Q: What surface does the binder cover?

A: A helical face of a GAF domain-containing protein from Alteromonadaceae, where aromatic and methionine side chains lie among charged ones. Every structure and binding effect described here comes from computation, not experiment.

Q: The target sequence is: MEVGIKFPDFPKNETDRLLALYKLDILDTAPEARFDYITKKVKKYFDVSYVLVTIIDKERQWFKSCQGIELSETSRDISFCGHAINYNNIFYVPNALADERFFDNPLVLNEPYVRFYAGVPLIIFGEYAIGTLCLIDDQPRVLSDADLDMLQEFANMVIFEIEQREVERAKHP

The starting 81-residue minibinder is: MSRRRRRRRYLRLLRVLRRRARTDRNRRLARFFLRLFDLYDNNHDFFDDDDFDDFFDFYFERFLDRIFFDDPDLFFFFLFQ

Predicted complex (target, then binder):
């Protein structure tokens, strides 16, 4: 029992969000260079421990691209990205130990000892937040306004790659 | 065209777009690409010639398509340079 943990809310459009996600046929697929190239550059640009393209399924957080950690998924209930998809803008936690939502989260209290999180919702077709491009570190961090703008633009490239991937799939059913 | 000539041409366009693009999105994109050009000039370990040829040609060409759609007068003005 995870007593005291603040679980992520479900978005108001959760049913339609999940339908849009499943239409992409992206869950449980092999790594793709189109995403890994972006996450590699993002990790080098921000110099953080972990960079991920995450997908928020019904009950899990699944990783389309991971830099710095070898992991395929976690529970949605303990995820930072599960919270982030409820926002239209960057979800930013400079110090998780100082955050009432996360100070007792299993990912904060145990490996990987998350202290810093910044996640940009991947809003596809202008409507459905299917996951995030996120930065994670085991030390607190402060991002400048310019850093936040750069992260948003990297996330826009991930969004473009997801949408283009779907266009390509539609041409070759 | 050499990388140096392409770079000067792109920087000229990006500086105009940073100031005069019709949308906040395109101004933000201009700042983003200007930052990447700065990294190319000053941190070649991060962003080298291969990255320039592959990343900029692919993503920057798509940015140019957006400019043509959003700001066609600025795009055509650039072409006459």
């Amino acid at each position: 029992m995870e007593v005291g943990i603040k679980f992520p809310d479900f978005p108001k459009n959760e049913t339609d969000r999940l339908l849009a996600l499943y239409k992409l046929d992206i869950l449980d697929t092999a790594p793709e260079a189109r995403f890994d190239y972006i996450t590699k550059k993002v990790k080098k640009y921000f110099d953080v421990s972990y960079v991920l393209v995450t997908i928020i399924d019904k009950e899990r957080q699944w990783f389309k691209s991971c830099q710095g950690i070898e992991l395929s998924e976690t529970s949605r209930d303990i995820s930072f990205c599960g919270h982030a998809i409820n926002y239209n803008n960057i979800f930013y936690v400079p110090n998780a130990l100082a955050d009432e939502r996360f100070f007792d989260n299993p990912l904060v209290l145990n490996e990987p000892y998350v202290r810093f999180y910044a996640g940009v919702p991947l809003i596809i077709f202008g409507e459905y937040a299917i996951g995030t491009l996120c930065l994670i570190d085991d030390q607190p961090r402060v991002l400048s306004d310019a850093d936040l703008d750069m992260l948003q633009e990297f996330a826009n490239m991930v969004i473009f790659e997801i949408e283009q991937r779907e266009v390509e799939r539609a041409k070759h059913p | 065209m050499s990388r140096r000539r392409r770079r000067r041409r792109y920087l000229r366009l990006l500086r105009v777009l940073r100031r005069r693009a019709r949308t906040d999105r395109n101004r933000r994109l201009a700042r983003f690409f200007l930052r990447l050009f700065d990294l190319y000039d000053n941190n070649h370990d991060f962003f080298d010639d291969d990255d320039f040829d592959d990343f900029f040609d692919f993503y920057f060409e798509r940015f140019l398509d957006r400019i043509f759609f959003d700001d066609p007068d600025l795009f055509f003005f650039f072409l006459f340079q």

Binder Asp50, in helix 3, has no steady target contact. Should D50A be considered a gain-of-binding variant?

A: Yes, it is predicted to gain binding and becomes the working design. Ala50 makes no steady contact either, so the contacts leave this unexplained. Alanine may simply suit the helix better.

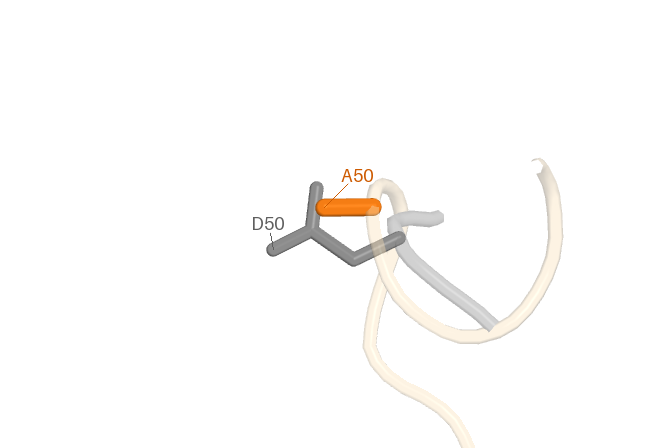
D50A, with the old side chain gray and the new one orange; target residues, blue in these close-ups, are too distant to appear. In every panel, a dashed line is a polar contact in that particular model; only those that persist from model to model count as bonds in the text.

Q: Binder Tyr59, in helix 3, lies against target Met157 and hydrogen-bonds to Glu161. Would Y59N make the binder better?

A: Probably not; predicted binding is worse. Asn59 still touches Met157, but the Glu161 bond disappears and the binder shifts. Asparagine is probably too short to serve both partners.

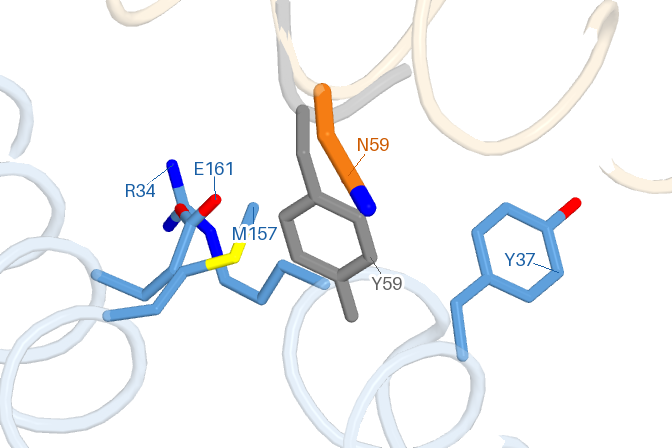
Y59N near target Arg34, Tyr37, Met157 and Glu161, with the old binder laid onto the new pose.

Q: Binder Phe46, in a loop, rests against target Lys41, Lys44 and Tyr45, with a backbone hydrogen bond to Lys41. Would F46K+Y59N, which also replaces that tyrosine, bind better or worse than the working design?

A: Far worse, by prediction, with no reliable placement on the target. Y59N alone did less harm, so F46K appears to add damage, plausibly by putting a positive charge beside two lysines.

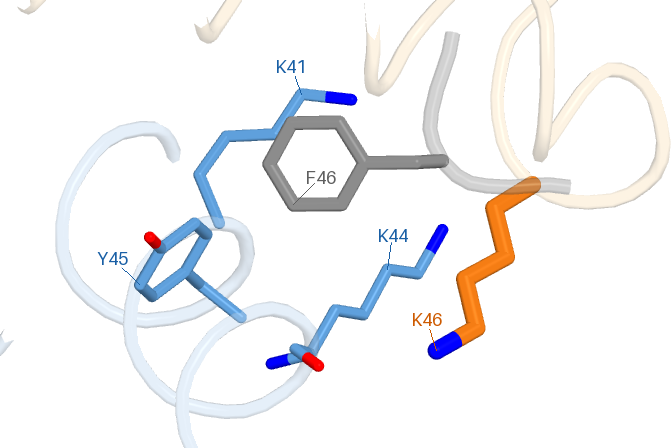
F46K laid onto the earlier pose, with target Lys41, Lys44 and Tyr45.

Q: Binder Arg35, in helix 2, hydrogen-bonds to target Tyr45 and leans on both it and Met150. Does binding rise after R35K?

A: No, predicted binding falls. Lys35 only grazes Met150, the Tyr45 contacts vanish and the binder moves. Charge is conserved, so arginine's reach and flat, hydrogen-bonding tip probably matter.

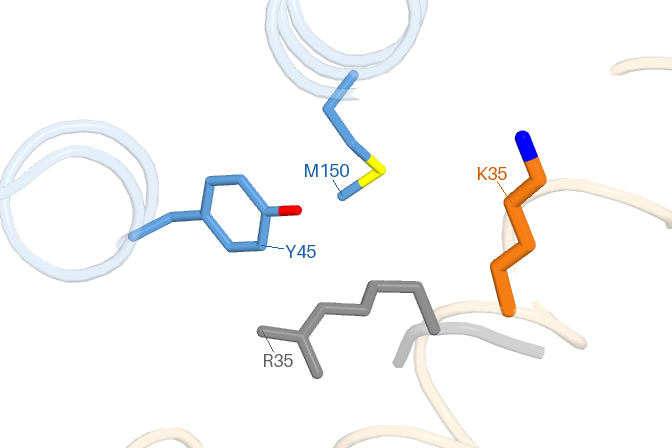
R35K with target Tyr45 and Met150.

Q: Binder Asp51, in helix 3, touches and hydrogen-bonds to target Tyr37 and forms a salt bridge with Lys41. Is D51I predicted to be the better binder?

A: No, it is predicted to be far worse, and its position becomes uncertain. Isoleucine can form neither polar interaction, which likely explains the loss.

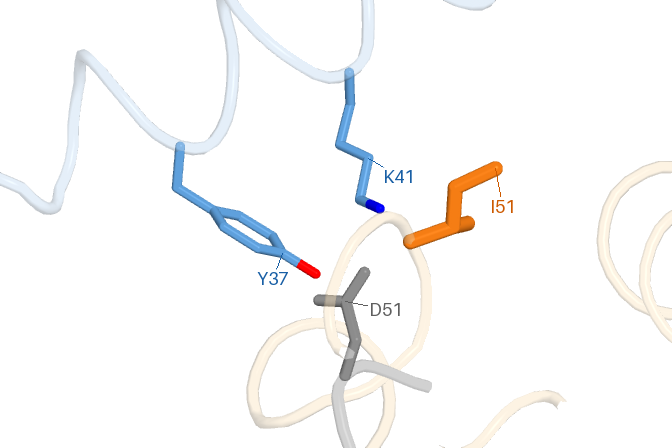
D51I laid onto the earlier pose, with target Tyr37 and Lys41.

Q: Binder Arg25, in helix 2, just brushes target Asn156. Should R25E count as a gain-of-binding variant?

A: No, the predicted effect is neutral, and the working design stays. Glu25 merely skims target Glu153, suggesting that charge matters little here in this pose.

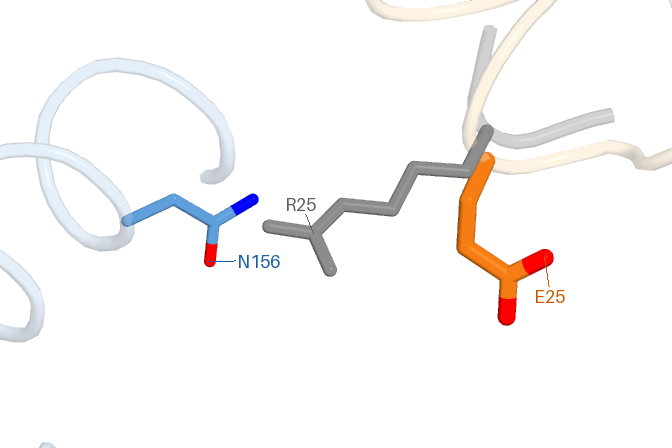
R25E with target Asn156.

Q: Binder Phe55, in helix 3, sits against target Tyr37 and Met157. Would F55L improve the binder?

A: Probably not; it looks far worse, with no dependable binding arrangement predicted. Leucine is hydrophobic too, but may lack the breadth to span both residues.

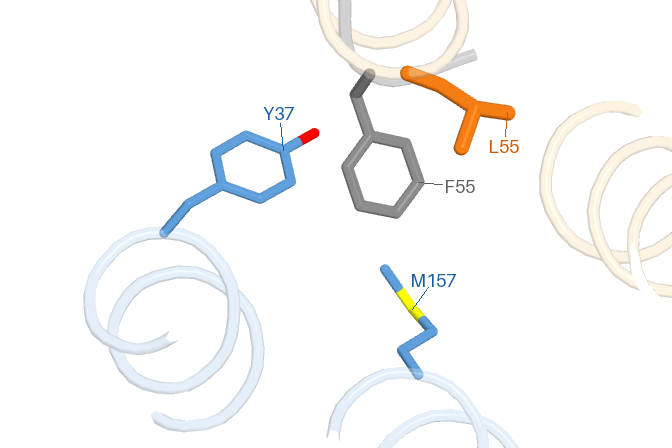
F55L with target Tyr37 and Met157.

Q: Binder Leu14, in helix 1, and Phe33, in helix 2, have no lasting target contacts. Would L14A+F33Y bind better or worse than the working design?

A: Better, according to the prediction, and both substitutions are carried forward. Ala14 still has no steady contact, while Tyr33 lightly touches target Met157. The binder shifts: its Arg25 pairs with target Glu163, Phe55 meets Lys41 and Phe58 meets Arg34, while salt bridges to target Glu153 and Asp149 disappear. The new seating may help, but neither substitution can be credited alone.

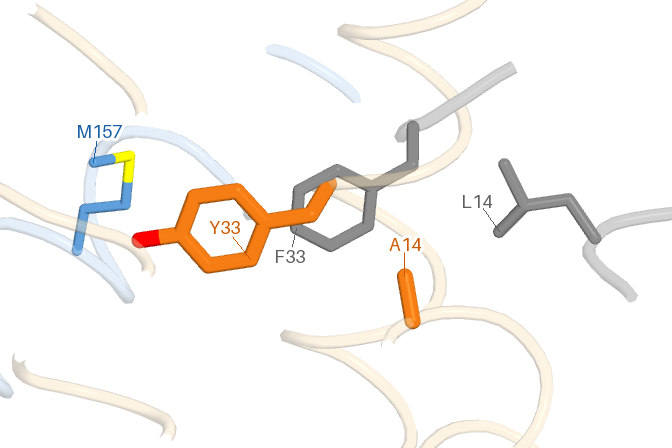
L14A+F33Y with target Met157.

Q: Binder Asp65, in helix 3, makes no regular contact with the target. Does binding rise after D65R?

A: No, it is predicted to fall. Arg65 finds no steady partner either. Some contacts form elsewhere and others go, including binder Leu39 against target Tyr45, so the effect seems indirect.

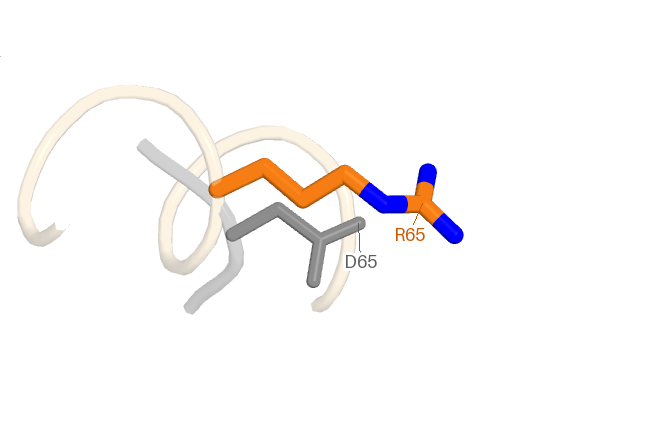
D65R, with no target residue close enough to draw.

Q: Binder Phe46 still nestles against target Lys41, Lys44 and Tyr45. Is F46H predicted to bind better?

A: No, far worse, with no trustworthy pose predicted. Histidine's smaller, more polar ring probably fits poorly against the tyrosine and the lysines' hydrocarbon stems.

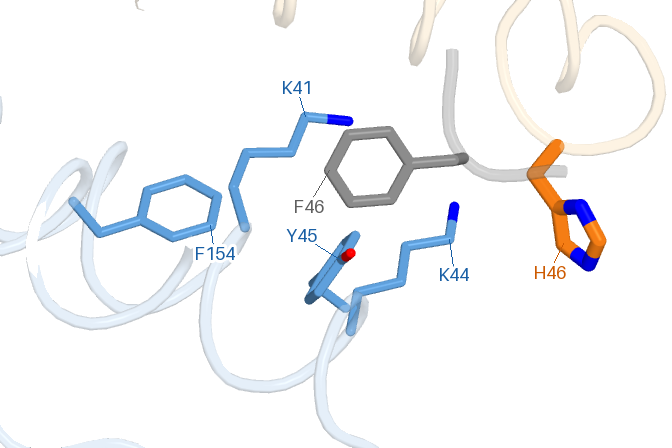
F46H laid onto the earlier pose, with target Lys41, Lys44, Tyr45 and Phe154.

Q: Binder Leu39, in helix 2, contacts target Tyr45. Binder Arg62, in helix 3, pairs with target Glu161 but lies near the like-charged Arg34. Should L39F+R62L be considered a gain-of-binding variant?

A: No, the predicted loss is large, and the binder cannot be placed with confidence. Phe39 might crowd Tyr45, and Leu62 cannot form a salt bridge, but their effects are not separated.

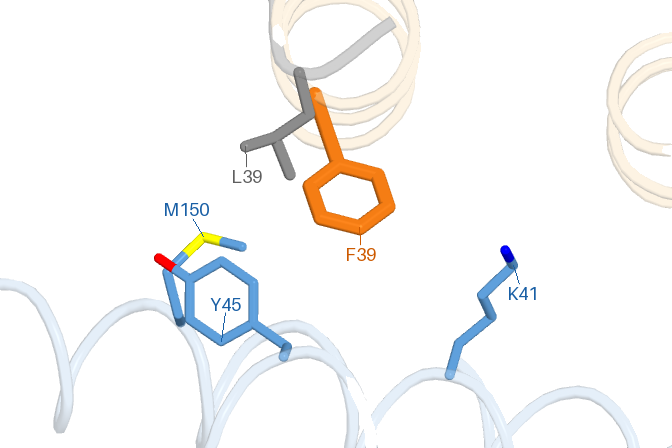
L39F laid onto the earlier pose, with target Lys41, Tyr45 and Met150.

Q: Would F46Y, at that loop position against target Lys41, Lys44 and Tyr45, make the binder better?

A: Probably not; predicted binding is far worse, with no convincing pose. Tyrosine adds only a hydroxyl. Taken with lysine and histidine, this suggests a snug site that favors a wholly nonpolar ring.

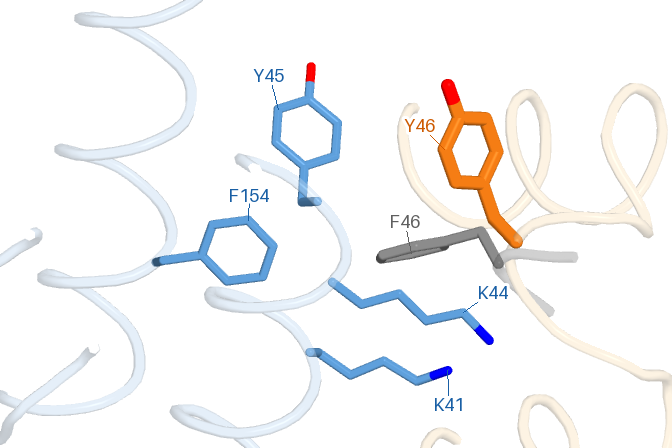
F46Y laid onto the earlier pose, with target Lys41, Lys44, Tyr45 and Phe154.

Q: Binder Phe32, in helix 2, fits among target Met150, Glu153, Phe154 and Met157. Would F32M bind better or worse than the working design?

A: Far worse in the prediction, which settles on no reliable arrangement. Flexible methionine probably cannot fill this patch as a broad, rigid ring does.

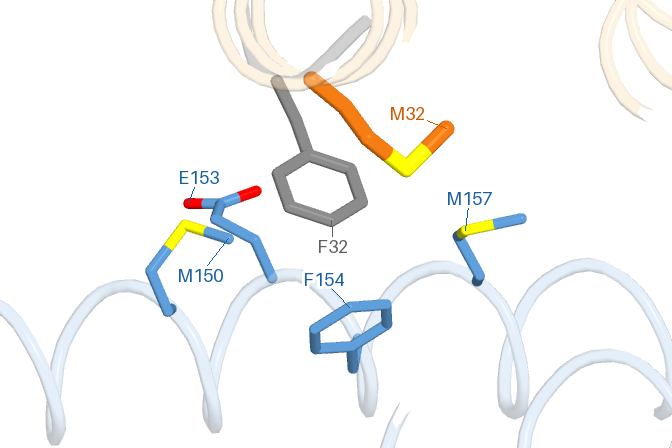
F32M with target Met150, Glu153, Phe154 and Met157.

Q: Binder Arg25 now forms a salt bridge with target Glu163. Does binding rise after R25A?

A: Yes, predicted binding rises, and this becomes the working design. Ala25 scarcely touches target Glu153. The binder shifts, restoring its Leu29 against Glu153 and its Arg35 hydrogen bond to Tyr45, while giving up contacts with target Arg34. The salt bridge may have held a less favorable pose; it was absent when R25E proved neutral.

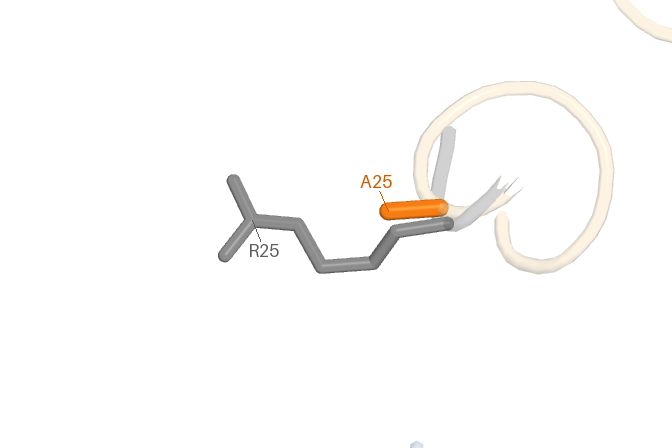
R25A, with the old binder laid onto the new pose and no target residue close enough to draw.

Q: Binder Tyr59 now lies against target Met157 and Phe160 and hydrogen-bonds to Glu161. Is Y59N predicted to be the better binder here?

A: No, it is predicted to be far worse, a larger drop than it caused alone earlier. Asn59 keeps only Met157, and the binder shifts, losing hydrogen bonds to target Tyr37 and Lys44. Tyrosine's ring and hydroxyl both seem to help hold the pose.

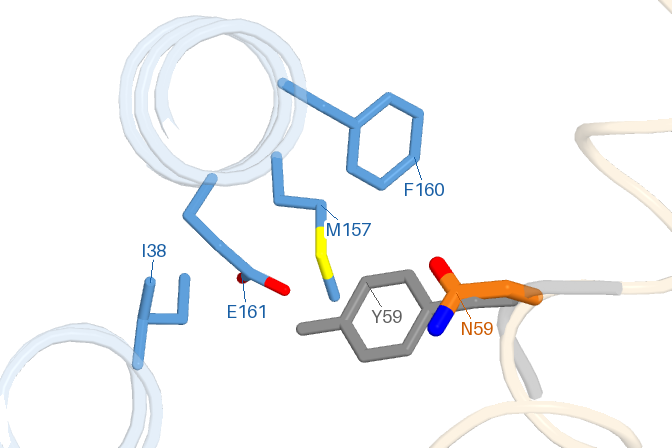
Y59N with target Ile38, Met157, Phe160 and Glu161.

Q: Which design is best overall?

A: The one carrying L14A+R25A+F33Y+D50A, predicted to bind far better than the start, with a confidently modelled interface. Its sequence is: MSRRRRRRRYLRLARVLRRRARTDANRRLARFYLRLFDLYDNNHDFFDDADFDDFFDFYFERFLDRIFFDDPDLFFFFLFQ

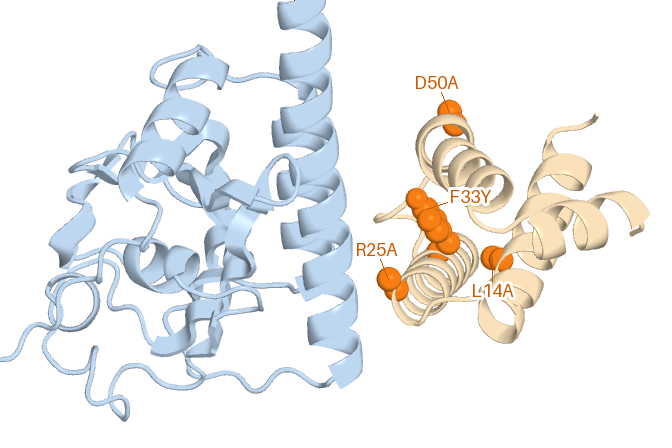
The final complex, with the target pale blue, the binder pale orange and side chains that differ from the start as orange spheres.

Q: What does this target want from a binder?

A: The predictions favor an aromatic core: binder Phe32 among target Met150, Phe154 and Met157; Phe46 against Lys41, Lys44 and Tyr45; Phe55 across Tyr37 and Met157; and Tyr59 against Met157 and Phe160, bonding to Glu161. They also favor specific polar partners, with binder Asp51 for target Tyr37 and Lys41, and Arg35 for Tyr45. Binder Leu39 and Arg62 contact the target too, but were only changed together.

The predicted gains come from peripheral positions, though not every change there helps, as D65R shows. The predictions argue against shrinking the core rings, adding polarity at position 46 or removing the acid at 51. Even conservative swaps fare poorly at the main contacts, whereas a salt bridge at the edge can be worth giving up.